# Fitting a minibinder to a bacterial aspartic protease

On this bacterial clan AA aspartic protease, the binder covers a strand bearing a tryptophan, a helix that mixes hydrophobic and acidic side chains, and a neighboring stretch of strands and loops. The 70-residue minibinder meets this surface with its second and third helices and its C-terminal tail.

Target sequence: MGITYTTIRVRNPIEGTEPEEVEVKVDTGATMLVLPEEVVRRHRFPEVRRQTVMYADGRRAEKRVVGAVEVEVLGRKGWFEAVVEEKKDYGLLGAIVLEALDLIVEPRTKGLYPNPRSPEMPMAEIE

Starting binder: DFLKELDEEEKKTANKIIKRFVKLYKKLLRLEIKEGKSEKELLSAVNVAKKTLRVVRRKIERGEFNKPNQ

Modelled complex:
């Protein structure tokens, strides 16, 4: 199905930077949040580690990982680490954020929405 | 209270990535407490933090943590 883009709000919760809306591609095949280097610089996210990533063709690269990044999307907020993207001006919203904030990607509308089946599902819990 | 729940998560693992997440979350929760966030807001932050730790742990265990982003 096509490419789904959405906007998230990010800030550095330790430095107290002003929230910034960032365009991201919703990518359930990616594990981590990815942010453009310019966003990382503006919020002064510190590097916390480096991570070897492996591309589909077998190439390996070492990427900078920064954190904490405060992410707010659809009224849900959390703290995450992000891989720094040096070449693109958009980010990726990966599985860790999607799963931690319990967000669903609607394939037909390509929209992102909160899971309506929150922890309180009395009839479904019988099973 | 909230910090104690994260201490329990730290005890459950030797993984350096998970331990660093826990230390960071504790720092951020102390900051939110100092900022006067409500008990509801603090509980929400702890619950999301704990869920994030479980998601990250599962990704590590399944070998999915280094997936490509291109």
């Amino acid at each position: 199905m096509g490419i789904t883009y959405t906007t998230i709000r990010v800030r550095n919760p330790i430095e107290g930077t002003e929230p910034e809306e960032v365009e991201v591609k919703v990518d359930t095949g990616a594990t981590m949040l990815v942010l453009p280097e310019e966003v990382v610089r503006r919020h002064r996210f510190p590097e916390v580690r480096r991570q070897t990533v492996m591309y589909a063709d077998g190439r390996r690269a070492e990427k900078r990982v920064v954190g904490a990044v405060e992410v707010e999307v659809l009224g849900r907020k959390g703290w995450f680490e992000a891989v720094v993207e040096e070449k693109k001006d958009y980010g990726l919203l990966g599985a860790i954020v999607l799963e931690a904030l319990d967000l669903i990607v609607e394939p037909r509308t390509k929209g992102l929405y909160p899971n309506p089946r929150s922890p309180e599902m009395p009839m479904a819990e019988i099973e | 209270d909230f910090l104690k729940e994260l201490d329990e998560e730290e005890k459950k693992t030797a993984n350096k990535i998970i331990k660093r997440f826990v230390k960071l979350y504790k720092k951020l929760l102390r900051l939110e407490i100092k900022e006067g966030k409500s008990e509801k807001e603090l509980l929400s932050a702890v619950n999301v933090a704990k869920k994030t730790l479980r998601v990250v742990r599962r990704k590590i265990e399944r070998g999915e943590f280094n997936k490509p982003n291109q």

All structures and rankings here are computed, and none has been checked by experiment. Each step makes one or more swaps in the template, meaning the best design so far. Protease residues are marked "target", and all others belong to the binder.

## Helix 2 and the tryptophan

Q: Y25 lies against target W79 and hydrogen-bonds to its backbone. What does Y25->R do?

A: Predicted binding is sharply reduced, so the template stays. Arginine keeps the hydrogen bond but loses the packing, and salt bridges to target E81 and E99 disappear elsewhere. A charged side chain probably makes a poor cover for the tryptophan ring.

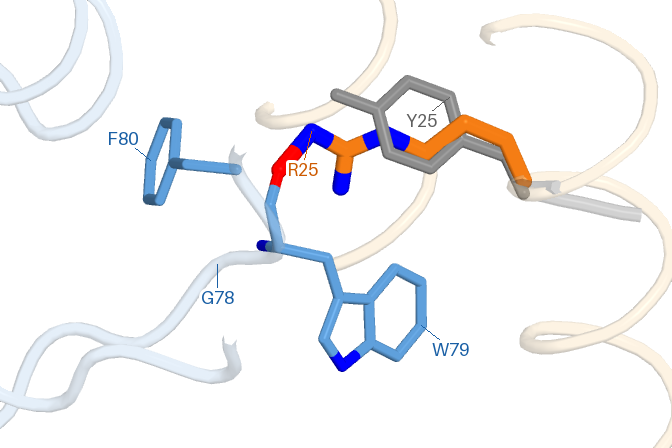
Y25->R beside target G78, W79 and F80, with the old side chain gray, the new one orange and target residues blue. Each close-up shows one of several predicted models, with close polar atoms joined by dashes; a bond that most other predictions lack is treated as absent in the text.

Q: What if the same tyrosine on target W79 gets smaller, with Y25->T?

A: This ranks higher and becomes the template. Threonine touches target W79 without the hydrogen bond, while N66 gains one to target Q51. Set beside arginine, this suggests that packing matters more here than the backbone bond.

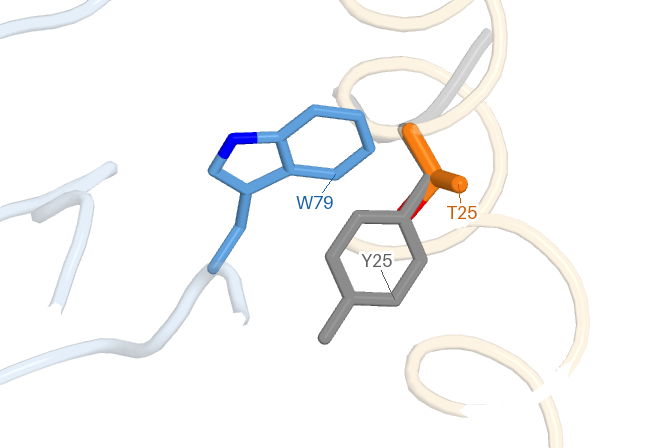
Y25->T next to target W79.

## The tail and the two helices

Q: P68 rests on target V53 and Y55. How does P68->L fare?

A: Predicted binding is improved, and L68 is carried forward. Leucine keeps both neighbors and adds backbone hydrogen bonds with target M54 and A56. Unlike proline, it has an amide hydrogen and a flexible backbone, which probably help the tail pair with the target strand.

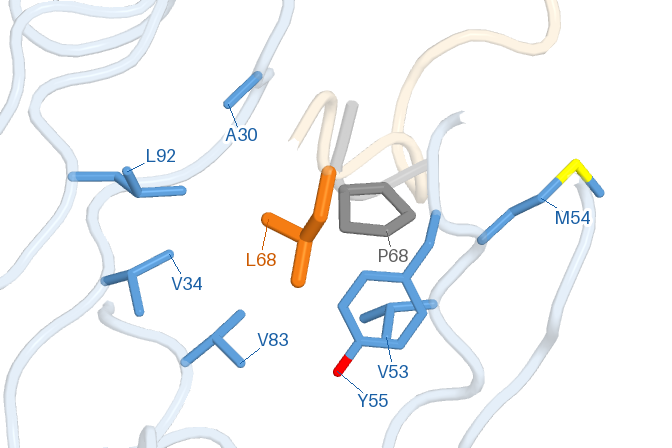
P68->L among target V53, M54, Y55 and their neighbors.

Q: T25 touches target W79. With L68 in place, what comes of the reversal T25->Y?

A: The design ranks lower, and threonine stays. Tyrosine regains its bond to the backbone of target W79, but I17 and R20 lose touch with target R49 and V48. The larger ring may seat helix 2 differently.

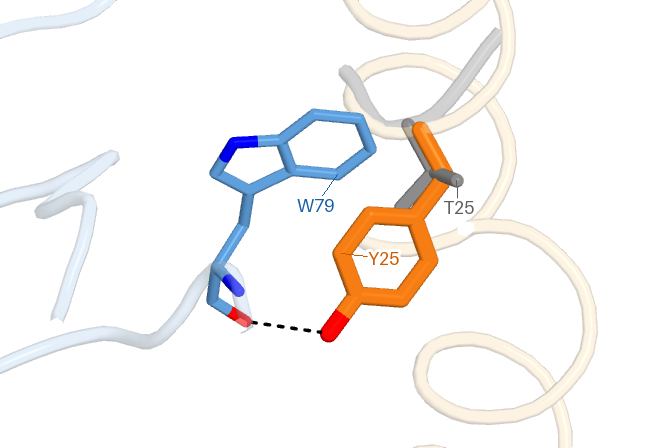
T25->Y beside target W79.

Q: K59, on helix 3, leans on target T31. What happens with K59->I?

A: Predicted binding is reduced, and the swap is dropped. Isoleucine reaches target I96 as well as target T31, while Q70 leaves target L92. These contacts offer no clear explanation.

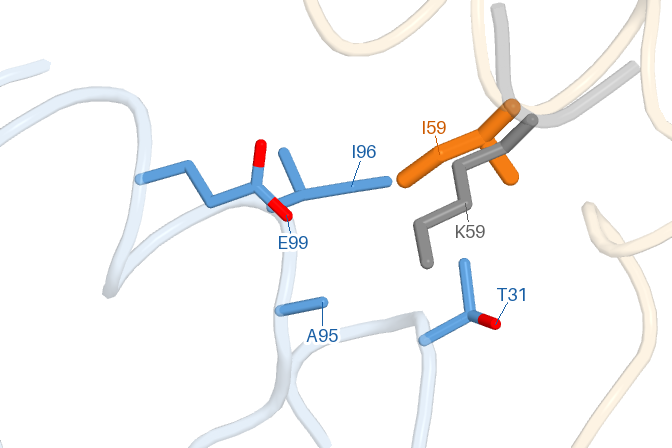
K59->I with target T31, A95, I96 and E99.

Q: D1 and A14 have no lasting target contact, F21 grazes target W79, and T25 sits against it. What about D1->S, A14->D, F21->L and T25->Y together?

A: The combination ranks higher, and all four swaps enter the template. L21 meets target E81, Y25 packs and hydrogen-bonds at target W79, and K59 regains a salt bridge with target E99. Tyrosine alone ranks lower, so its companions may accommodate or outweigh it, but no single swap can take the credit.

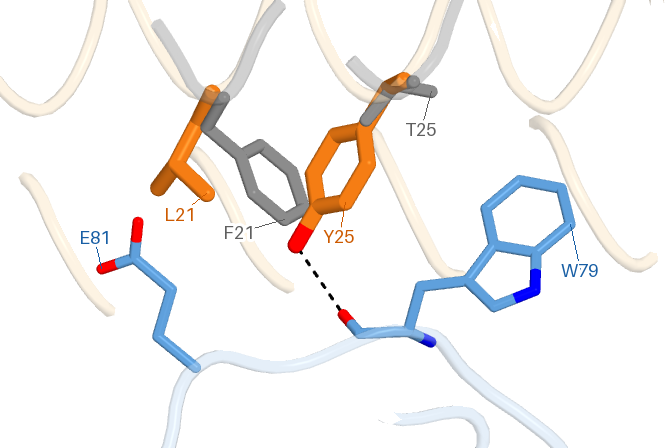
T25->Y and F21->L with target W79 and E81.

Q: N66 hydrogen-bonds to target Q51 and M54, and L68 lies along target V53 to Y55. N69 only brushes the target, and L43 has no regular partner. Where do L43->G, N66->R, L68->R and N69->L lead?

A: To a lower rank, so none is kept. R68 and L69 find contacts around target V53 to A56, while G43 and R66 hardly reach the protease. Positions 66 and 68 lose their backbone pairing with target M54, a plausible cause, although the swaps cannot be separated.

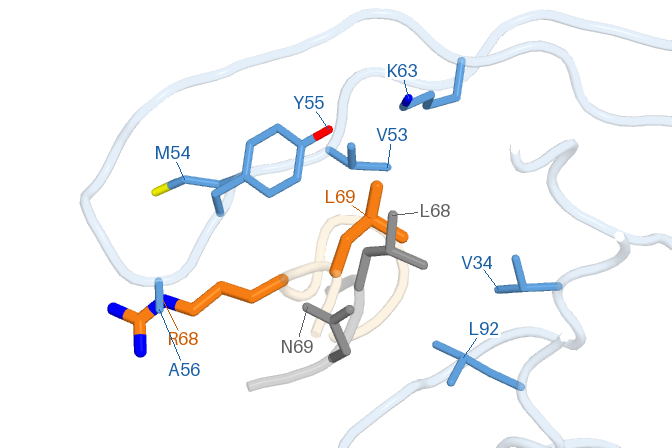
L68->R and N69->L near target V53, M54, Y55, A56 and K63.

Q: N69 skims the target around G29 and A30. Does N69->V alone matter?

A: Predicted binding is essentially unchanged, and asparagine stays. Valine settles against target G29 and A30, and Q70 reaches target Y55, but this extra contact at the tail's tip seems to count for little.

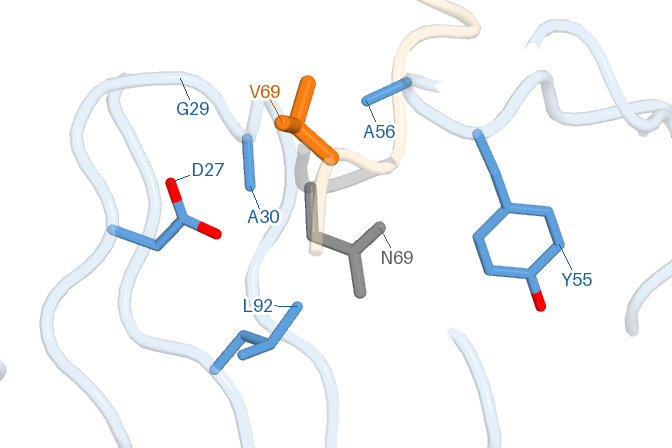
N69->V near target D27, G29, A30 and Y55.

## Helix 3 and the adjoining tail

Q: K51 hydrogen-bonds to the backbone of target E99, and T52 touches target F80. F65 nestles among target M32, R49, Q51 and I96, while N66 bonds to target Q51 and M54. What follows from K51->S, T52->F, F65->K and N66->I?

A: The design ranks far lower and is set aside. S51 loses the hydrogen bond, F52 adds contact with target I96, and I66 keeps the backbone pairing. K65 leaves the phenylalanine's niche and sits near the like-charged target R60. That looks costly, though any of the swaps could contribute.

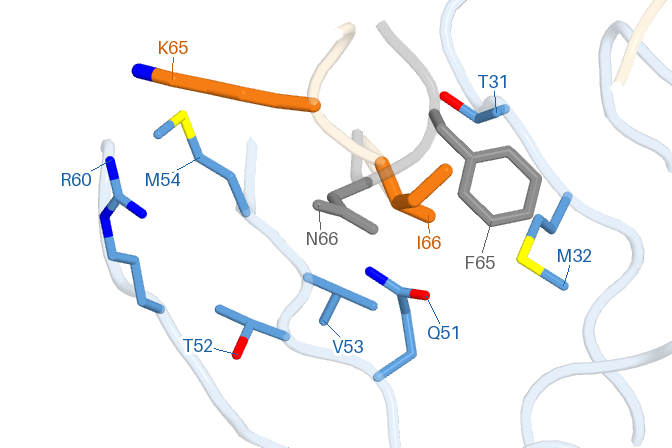
N66->I and F65->K with target M32, Q51, M54, R60 and nearby residues.

Q: K51 touches target A100 besides bonding to target E99. How does K51->L do by itself?

A: It ranks about level with the template, which keeps lysine. Leucine trades the hydrogen bond for contact with target P122, M123 and A124, and K59 loses its salt bridge. The gains and losses may cancel.

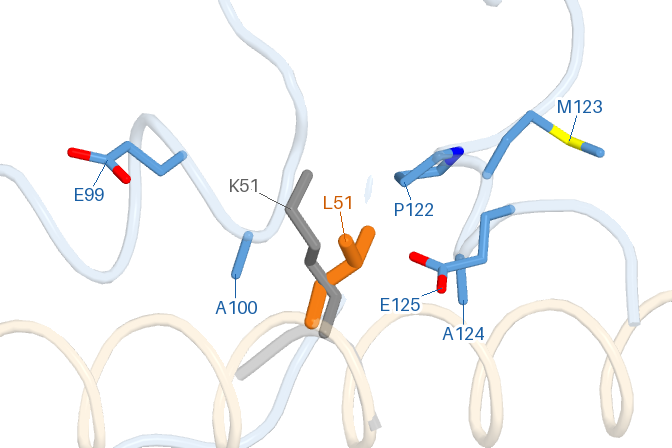
K51->L beside target E99, A100 and P122 to E125.

Q: N66 and L68 pair with the backbone of target M54, Q70 grazes target D27, and K40 has no stable contact. What is the effect of K40->V, N66->S, L68->A and Q70->N?

A: Predicted binding holds steady, and the template is retained. V40 and N70 make little or no contact. S66 and A68 preserve the pairing, and alanine still touches target V53 and Y55, suggesting that backbone geometry matters more here than side-chain size.

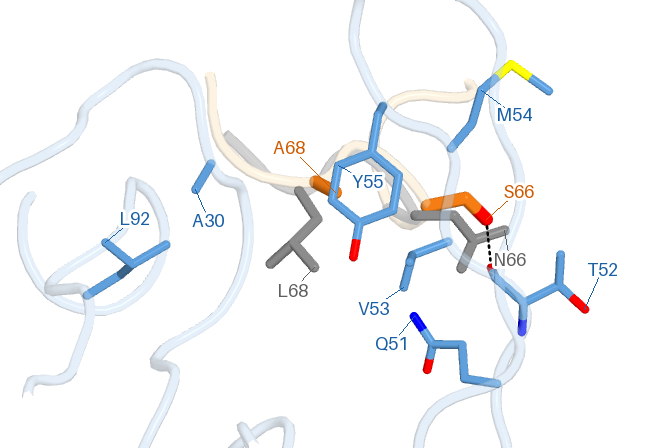
L68->A and N66->S along target Q51 to Y55.

## Across the interface and around its rim

Q: Y25 covers target W79, V48 touches target L101, V55 meets target I96 and E99, and F65 fills its niche by target M32. How does the design respond to Y25->R, V48->L, V55->K and F65->L?

A: Predicted binding is greatly reduced, and the swaps are discarded. The binder shifts on the target, leaving R25 without a steady partner. L48 moves to target M121 and L65 to target T31, while K55 forms a salt bridge with target E99 but leaves target I96. Lost hydrophobic packing is a likely cause, consistent with the earlier Y25->R step, though the blame may be shared.

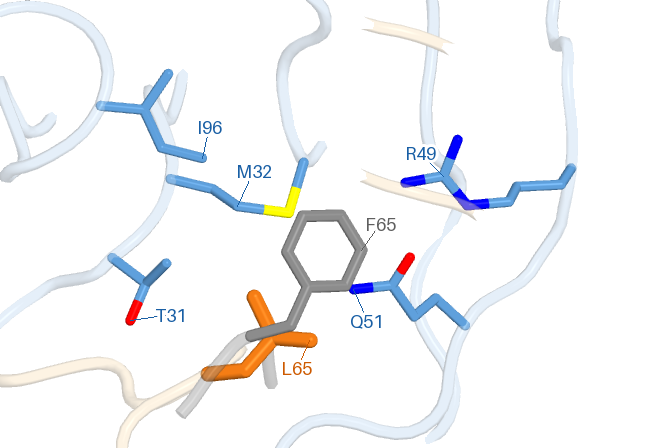
F65->L with target T31, M32, R49, Q51 and I96.

Q: K40 makes no persistent contact with the protease. Does K40->H change anything?

A: The rank hardly moves, so lysine remains. Histidine just brushes target M121, probably too lightly to matter.

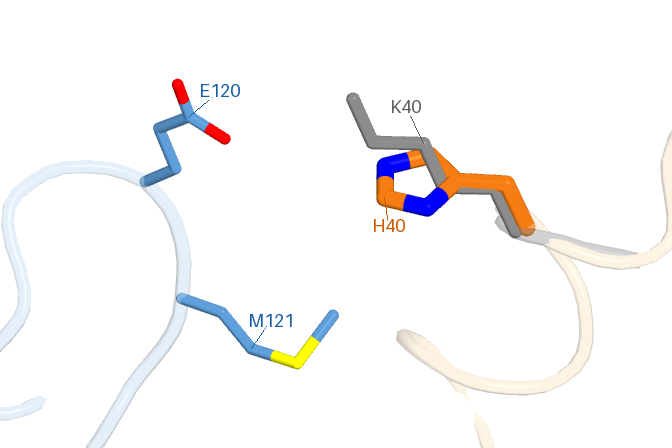
K40->H near target E120 and M121.

Q: L24 sits against target A68. What does shortening it with L24->V do?

A: Predicted binding is about the same, and leucine stays. Valine scarcely reaches target A68, which suggests that this contact contributes little.

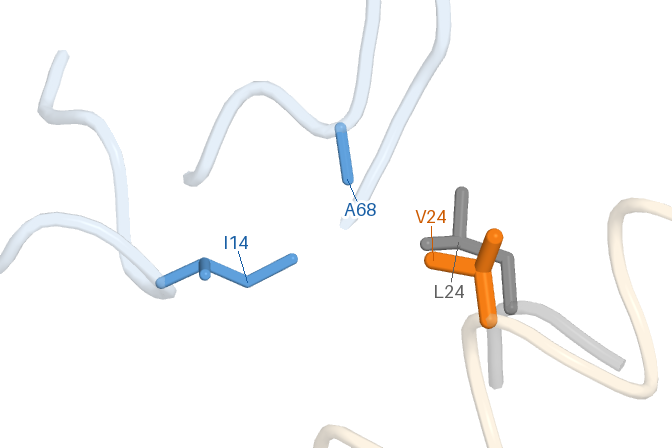
L24->V with target I14 and A68.

Q: The backbone of E64 hydrogen-bonds to target T31. What if E64->R reverses the charge?

A: The two designs rank alike, and the template keeps glutamate. Arginine makes the same bond, presumably because a main-chain contact depends little on side-chain charge.

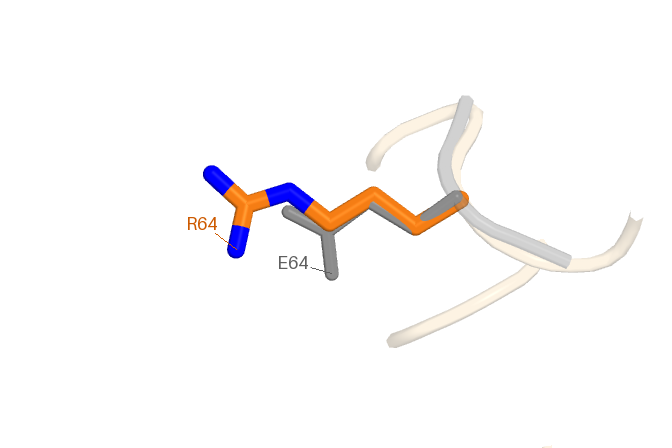
E64->R, with no target residue close enough to be drawn.

Q: K51 contacts target A100 and the backbone of target E99. How does K51->R compare?

A: Predicted binding is effectively unchanged, so the swap is not adopted. Arginine adds a salt bridge with target D102 and hydrogen bonds to the backbone of target A100 and M123. As with leucine here, K59 loses its salt bridge, which may offset the gains.

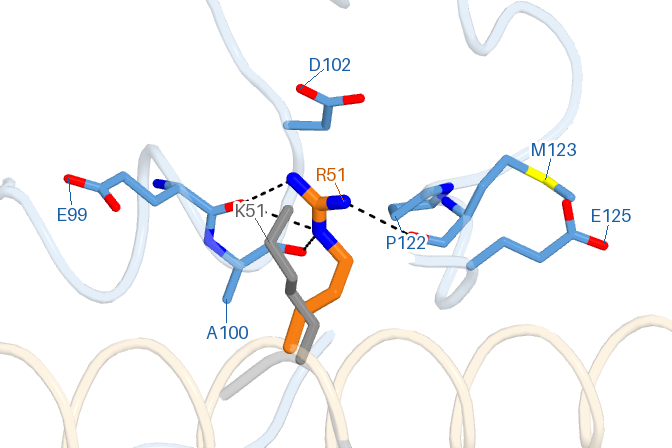
K51->R among target E99, A100, D102, P122 and M123.

## What this target wants

The best design overall is the template from the sixth step. It carries D1->S, A14->D, F21->L and P68->L, and its predicted binding is far better than that of the starting binder.

Final binder: SFLKELDEEEKKTDNKIIKRLVKLYKKLLRLEIKEGKSEKELLSAVNVAKKTLRVVRRKIERGEFNKLNQ

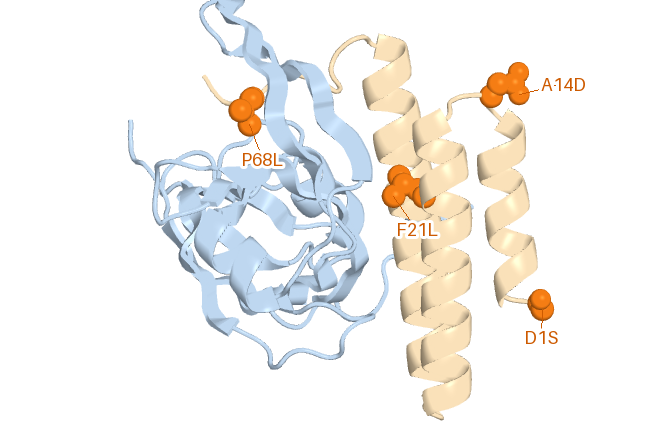
The final complex, with the target pale blue, the binder pale orange and side chains that differ from the start as orange spheres.

The predictions favor uncharged cover for target W79, supplied by position 25 along with L28, L29 and A45. Threonine outranks tyrosine at 25 in direct comparisons, although the best design has tyrosine alongside L21. On helix 3, V48, T52, V55 and V56 lay compact side chains over target L101, F80 and I96, and lysine is preferred to isoleucine at 59.

In the tail, the models favor backbone pairing with target M54, which asparagine or serine at 66 and leucine or alanine at 68 support. Phenylalanine appears to suit position 65, though that evidence comes only from combined swaps. Positions 24, 40, 51, 64 and 69 tolerate the single swaps tried, and extra contacts there bring no clear predicted gain.

The predictions argue against arginine at 25 and proline at 68 and, more tentatively, against swaps that pull position 65 from its niche or unpair the tail from the target strand.